Substitutions in a minibinder against an Anaeramoeba flamelloides high mobility group protein

The target is a high mobility group protein from Anaeramoeba flamelloides, or possibly one domain of it.

Target sequence: MDTNNQRPITRRRKDPNAPKRNLSAYFFYVREQRTNVQRENPELKISEISRLIAQGWKNLSETERGPYHSLANEDKIRYKKEMEEYQKTKEMK

Starting binder sequence: NEEEEEEEENEEVTEESIMVAHAAIMLLVSWVKDKAEGDYGITSTARRIAYRAHRIAERAERSLSKKLFRELKRLLREIKRLVKRVQ

A model of the two together, with the target as the first chain:
Amino acid sequence: MDTNNQRPITRRRKDPNAPKRNLSAYFFYVREQRTNVQRENPELKISEISRLIAQGWKNLSETERGPYHSLANEDKIRYKKEMEEYQKTKEMK
Amino acid sequence: NEEEEEEEENEEVTEESIMVAHAAIMLLVSWVKDKAEGDYGITSTARRIAYRAHRIAERAERSLSKKLFRELKRLLREIKRLVKRVQ
């Protein structure tokens, strides 16, 4: 909501111990589709496979996207927990 | 190679083309991580490319920025080079 986080501290001091950001539902969809699409279309180039996957995601119903949103939400929870612990450790130092 | 340059100049920046490029990067990263399992340098490089691409694709989808799309395509070329080194 606040537009005034132009210079976050983590940006200036790239901390390798900072938690990795959470991943999107689309990311989890692509990850699952890798073997399915390649197995079913072994003759296709990567450019053709990636187009099929992107189009498949856009054509999914909201219900069909549900499992991927669940994975993304689980990863968001992981990120929030790790970020909370990271901030506590940083405050002690 | 003028044909390669013409192909790059003629690519449209759309939500679909950004998502296609992002998916291509993720597929190649996944392949590299499987093939080079145990090689920390290679798998670490592939993972960094994936996280960078994720952030760029999100921004590019919002703005339809040609500059960000070119950066995404540069990352795609990077992972393709890494694939060749693993083969």

Every structure here, and every gain, loss or lack of change, is a computed estimate rather than a measurement.

Step 1. The starting binder, the first baseline, receives H22→F, L28→F and Y51→S. H22 grazes target Y26, L28 rests on target I46, and Y51 brushes target K20 and R21. The combination is predicted to be very harmful and is dropped. No reliable binding arrangement emerges, so the loss cannot be traced to a particular substitution.

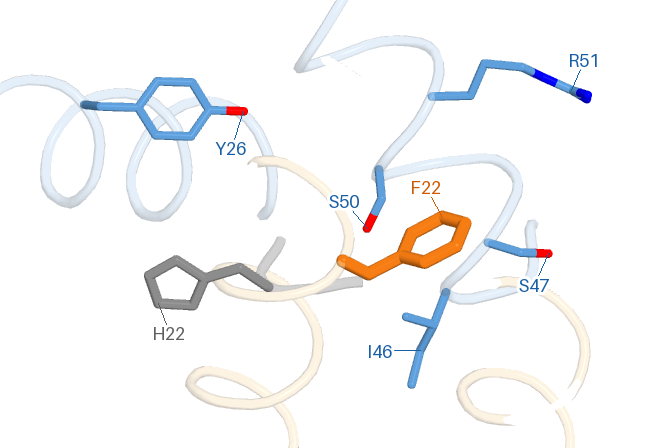
H22→F near target Y26, I46 and S50, with the old side chain gray, the new one orange and target residues blue. In every panel, a dashed line is a polar contact in that particular model; some don't hold up in repeat predictions, and the text doesn't count them.

Step 2. The binder takes E15→F, A24→K and L28→M, where the old residues lightly touch target K58, skim target I46 and S50, and lie against target I46, respectively. The variant is expected to be a much weaker binder. It docks differently, with F15 on target R34 and I46, K24 on target Y26, and M28 without a steady partner. Lysine may be too large for position 24, though it is not tested alone.

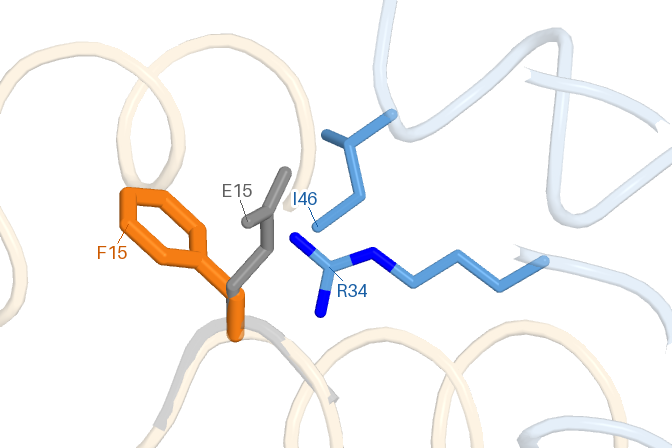
E15→F with target R34 and I46, the old binder superimposed on the new pose.

Step 3. Y51→F removes the hydroxyl from a ring in the binder's third helix that only brushes target K20 and R21. This is predicted to be harmless, but brings no gain, and the baseline stays. F51 lies against target K20, suggesting that the hydroxyl matters little.

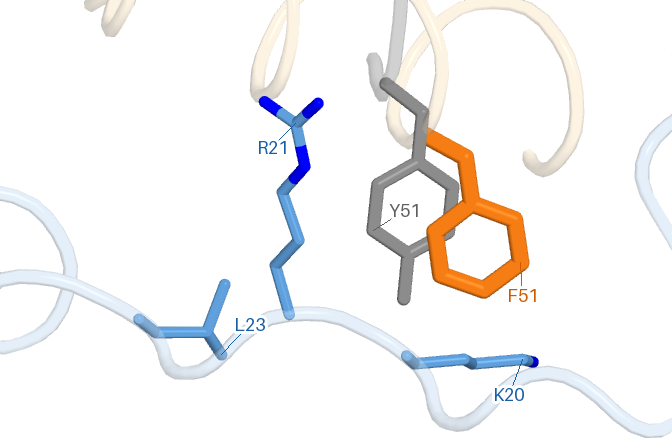
Y51→F beside target K20, R21 and L23.

Step 4. A23→R, L27→F and S30→E alter one face of the binder's second helix. A23 sits against target V30 and S50, L27 nestles among target R34, I46, I49, S50 and I53, and S30 hydrogen-bonds to target R34. Together they are expected to reduce affinity sharply, and no dependable complex is modelled. A long, charged arginine in alanine's place is a plausible cause, but all three side chains grow.

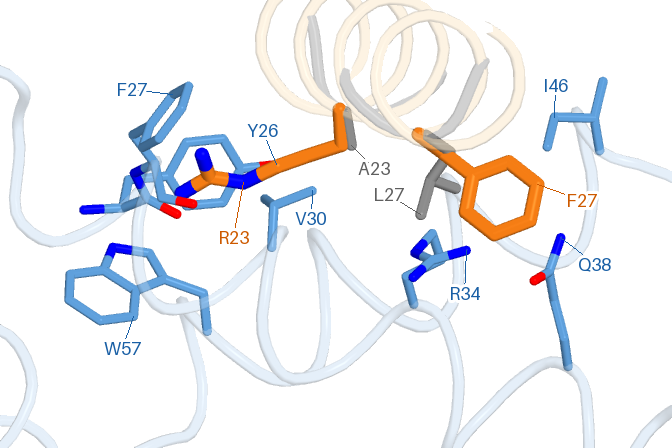
L27→F and A23→R near target Y26, V30, R34 and I46, the variant overlaid on the earlier pose.

Step 5. L27→K changes only the binder leucine that meets target R34, S50 and the isoleucines I46, I49 and I53. The substitution is predicted to be severely harmful, and the binder finds no convincing placement. Lysine probably brings a charge into a largely hydrophobic patch, next to the positive target R34.

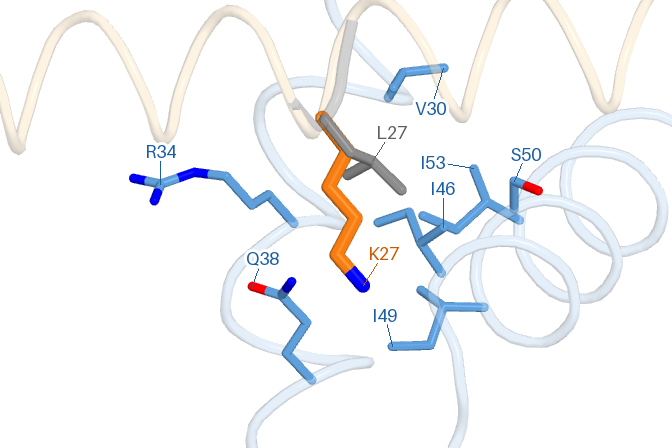
L27→K among target R34, I46, I49 and I53, the variant overlaid on the earlier pose.

Step 6. The binder receives E15→N, A24→K and L27→I. E15 grazes target K58, A24 skims target I46 and S50, and L27 occupies the isoleucine patch. A weaker binder is expected, so the baseline holds. N15 has no steady contact, while K24 rests on target I46 and hydrogen-bonds to target S47. The pose shifts, I27 misses target I53, and binder D34 loses its salt bridge to target R34. These losses may outweigh the added hydrogen bond.

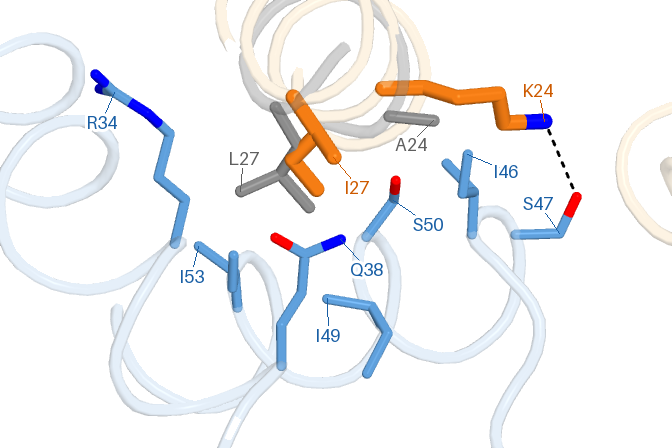
L27→I and A24→K with target R34, I46, S47, I49 and I53.

Step 7. M19→H replaces a binder methionine that touches target Y26, W57 and K58 and forms a backbone hydrogen bond with Y26. This is expected to enhance affinity greatly, and the variant becomes the baseline. H19 keeps the hydrogen bond and the packing on target Y26 but no longer reaches W57 or K58. The contacts alone do not explain the gain.

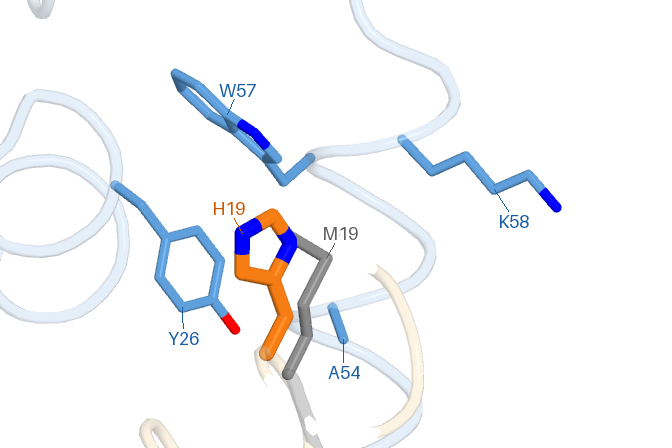
M19→H beside target Y26, A54, W57 and K58.

Step 8. A24→M lengthens the binder side chain that skims target I46 and S50. The result is expected to be a far weaker binder. It settles in a different orientation, with M24 only grazing target Y26, S50 and A54. The original arrangement probably leaves room for little more than a methyl group here.

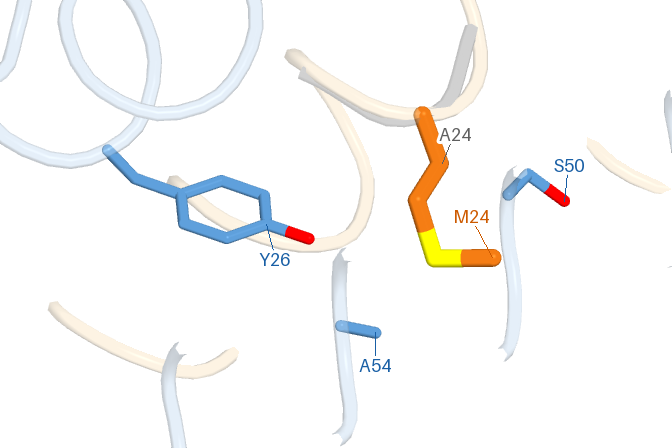
A24→M with target Y26, S50 and A54, the old binder superimposed on the new pose.

Step 9. V20→I, E58→R and K66→R are applied to the binder. V20 lies on target S50, R51 and A54, while the other two have no steady partner. The set is predicted to be highly harmful. The binder docks another way, with I20 on target Y26, W57 and K58, R58 against target R21, and R66 still free. Crowding at position 20 or repulsion between binder R58 and target R21 could be responsible.

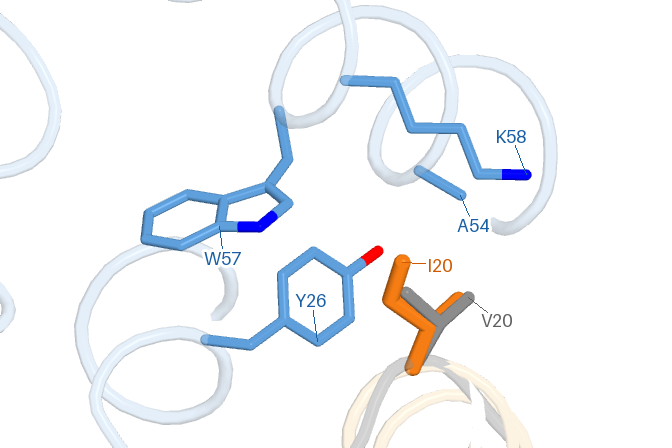
V20→I with target Y26, A54, W57 and K58, the old binder superimposed on the new pose.

Step 10. A23→F puts an aromatic ring where the binder's alanine meets target V30 and S50. A large drop in affinity is expected, and no trustworthy pose is found. Like step 4, this suggests that the helix lies too close to the target here to admit a bulky side chain.

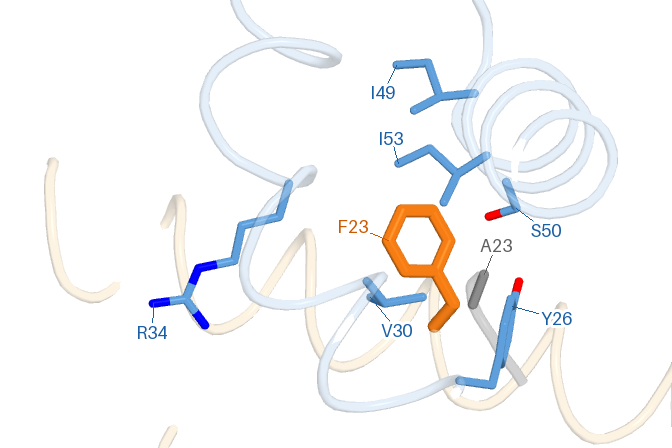
A23→F near target Y26, V30, S50 and I53.

Step 11. N1→D and E11→V fall in a loop region of the binder and E78→R in its fourth helix, all without steady target contact. They are predicted to be harmless, with no benefit, and are not kept. The new residues also stay clear of the target, which likely explains why the charge changes matter so little.

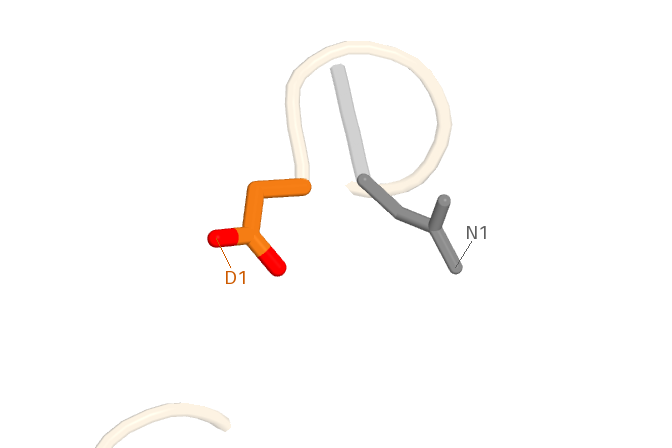
N1→D, with no target residue near enough to be drawn.

Step 12. L27→F, this time alone, enlarges the binder residue in the isoleucine patch beside target R34. Affinity is expected to stay about level, and the baseline is unchanged. F27 touches target R34, Q38, I46 and I49 but not S50 or I53. As the pose shifts, binder H22 and A23 gain target Y26, and binder V29 gains target F27. Binder H19 leaves its packing on target Y26, V20 leaves target A54, and E16 loses a salt bridge to target K58. The gains and losses appear to cancel.

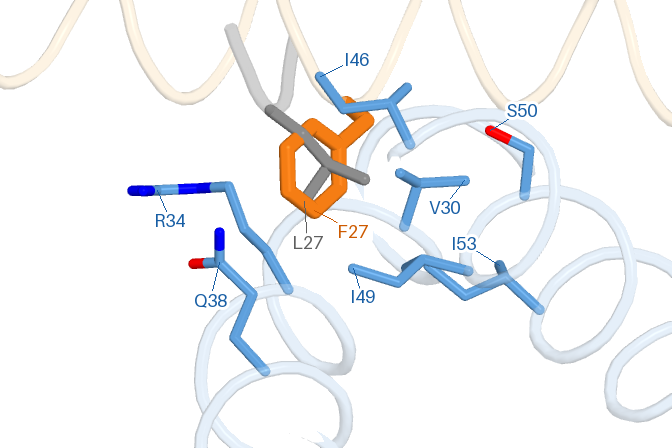
L27→F among target R34, Q38, I46 and I49.

Step 13. A24→V adds two methyl groups to the binder alanine facing target I46 and S50. Even this modest growth is predicted to be very harmful, leaving no reliable complex. Valine branches close to the backbone and favors helices less than alanine does, but the results with methionine and lysine point to size as the shared problem.

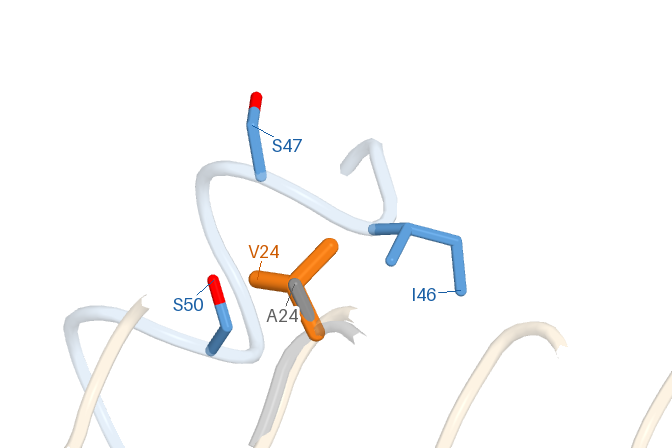
A24→V near target I46, S47 and S50, the variant overlaid on the earlier pose.

Step 14. The binder takes H19→M, Y51→H and K73→R. H19 rests on target Y26, Y51 brushes target K20 and R21, and K73 has no steady contact. This variant is expected to be a much weaker binder. M19 keeps the backbone hydrogen bond and touches target Y26 and W57, H51 lies on target K20, and R73 remains free. Undoing step 7 may account for the loss, although the other substitutions could contribute.

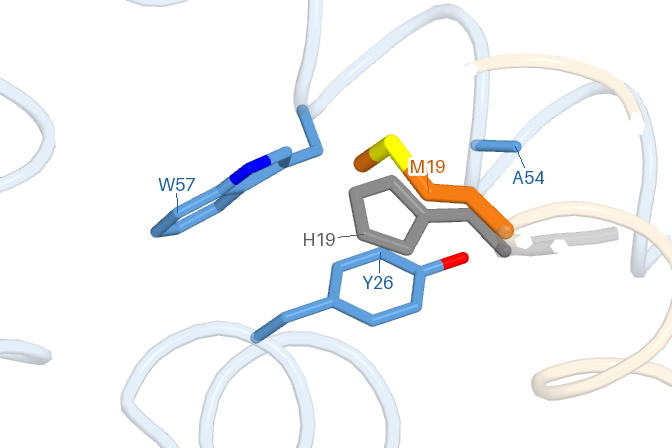
H19→M beside target Y26, A54 and W57.

Step 15. H19→A, K33→L and Y51→F are made together. Binder H19 packs against target Y26, K33 has no steady partner, and Y51 brushes target K20 and R21. The trio is predicted to be helpful, and all three enter the baseline. A19 retains the backbone hydrogen bond to target Y26, L33 meets target F27, and F51 lies on target R21. In the shifted pose, binder H22 and A23 gain target Y26, and A24 forms a backbone hydrogen bond with target S50. Binder E16, V20 and A23 lose target K58, A54 and V30, respectively. Leucine against an aromatic ring is an attractive explanation, but its contribution is not isolated.

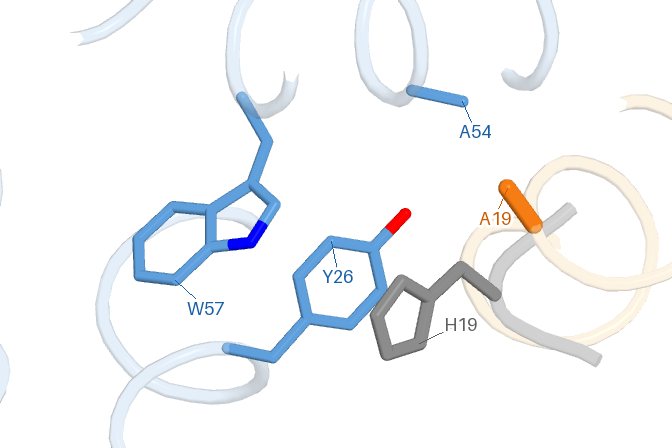
H19→A beside target Y26, A54 and W57.

Step 16. R48→M removes a binder charge that grazes target R21. The substitution is predicted to be neutral and is not retained. M48 touches target I9 and R21, and binder T45 picks up target I9, T10 and K14. This stretch near the target's N-terminus may be too flexible for such contacts to add much.

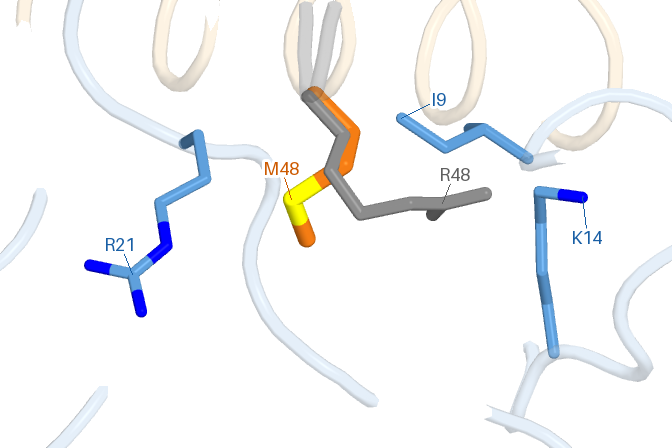
R48→M with target I9, K14 and R21.

Step 17. The binder receives V20→A, Y40→E and R48→Y. V20 lies on target S50 and R51, and R48 grazes target R21. Y40 hydrogen-bonds to the backbone of target D15 and A18 and rests on target P16 and K20. Little change in affinity is expected, so the baseline stands. A20 keeps only target R51, E40 forms a salt bridge with target K20, and Y48 meets target I9 and R21. Binder T45, I49 and E78 gain target T10, I9 and P8, respectively, while T43 loses its hydrogen bond to target K20. One set of contacts seems to substitute for another.

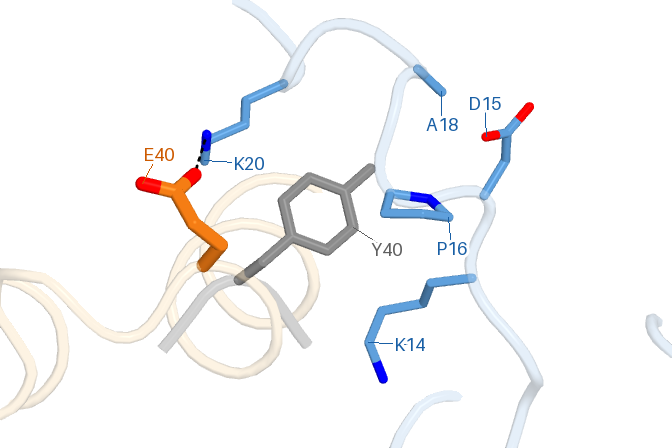
Y40→E near target D15, P16, A18 and K20.

Step 18. A19→M restores the binder's original methionine where alanine offers only a backbone hydrogen bond to target Y26. It is predicted to be harmless but no improvement, and alanine stays. M19 keeps that bond and reaches target A54 and K58. Methionine fares poorly against histidine in the earlier baseline, so its effect probably depends on the pose and the surrounding substitutions.

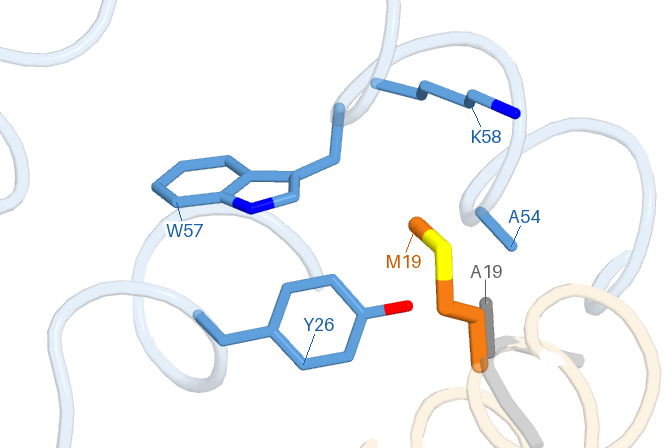
A19→M beside target Y26, A54, W57 and K58.

Step 19. L27→F, T45→S and F51→Y are applied to the binder. L27 touches target V30, R34, I49, S50 and I53, T45 has no steady contact, and F51 lies on target R21. The variant is expected to bind about as well as the baseline and is not adopted. Binder F27 meets target R34, I46 and I49, S45 stays free, Y51 keeps target R21, and binder W31 gains target R34. As in steps 3 and 12, positions 27 and 51 appear to tolerate these exchanges.

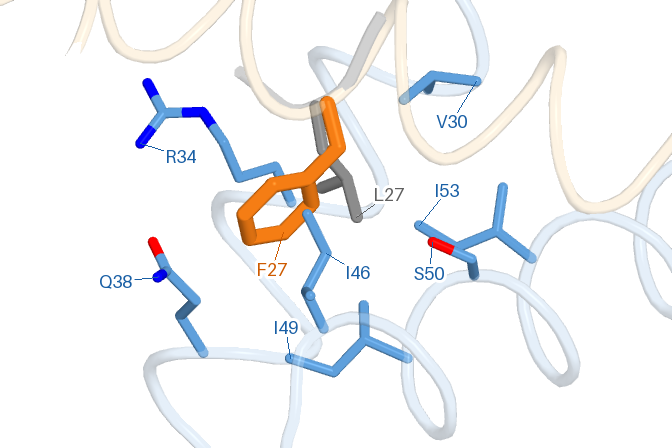
L27→F among target R34, I46, I49 and I53.

The best design is the baseline from step 15, which differs from the start by M19→A, K33→L and Y51→F. It has a confidently modelled interface and is expected to be a much stronger binder than the starting design.

Final binder sequence: NEEEEEEEENEEVTEESIAVAHAAIMLLVSWVLDKAEGDYGITSTARRIAFRAHRIAERAERSLSKKLFRELKRLLREIKRLVKRVQ

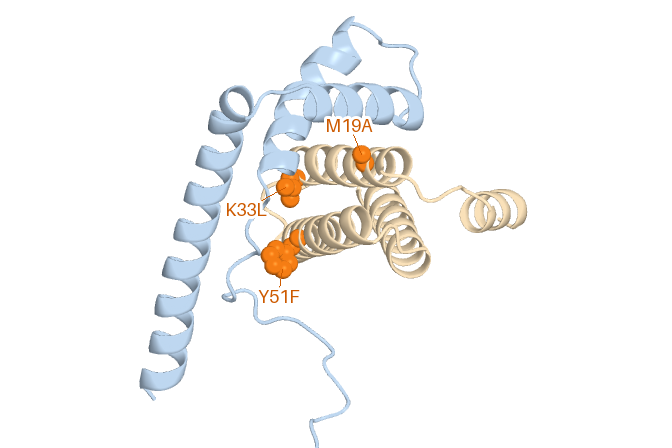
The final complex, with the target pale blue, the binder pale orange and side chains that differ from the start as orange spheres.

The predictions favor a binder whose second helix lies close against the target's helices. Binder positions 23 and 24, next to target S50, are best left as alanine, since every variant that enlarges either is predicted to lose affinity. Position 27 needs a hydrophobic side chain for the patch around target I49, with leucine and phenylalanine both acceptable and lysine strongly disfavored. Binder M26, V29 and L33 cover target F27, L28 rests on target I46, and S30 and D34 give target R34 a hydrogen bond and a salt bridge, though none of these is tested alone.

Binder position 19 keeps its backbone hydrogen bond to target Y26 with methionine, histidine or alanine, and the preferred side chain depends on context. In the third helix, Y40, T43 and R47 engage the target loop around K20, R47 also pairs with target D75, and either tyrosine or phenylalanine serves at position 51. Extra contacts near the target's N-terminus bring no predicted gain. The main things to avoid are bulk at binder positions 23 and 24 and positive charge at 27, with some caution over enlarging V20 or placing arginine near target R21.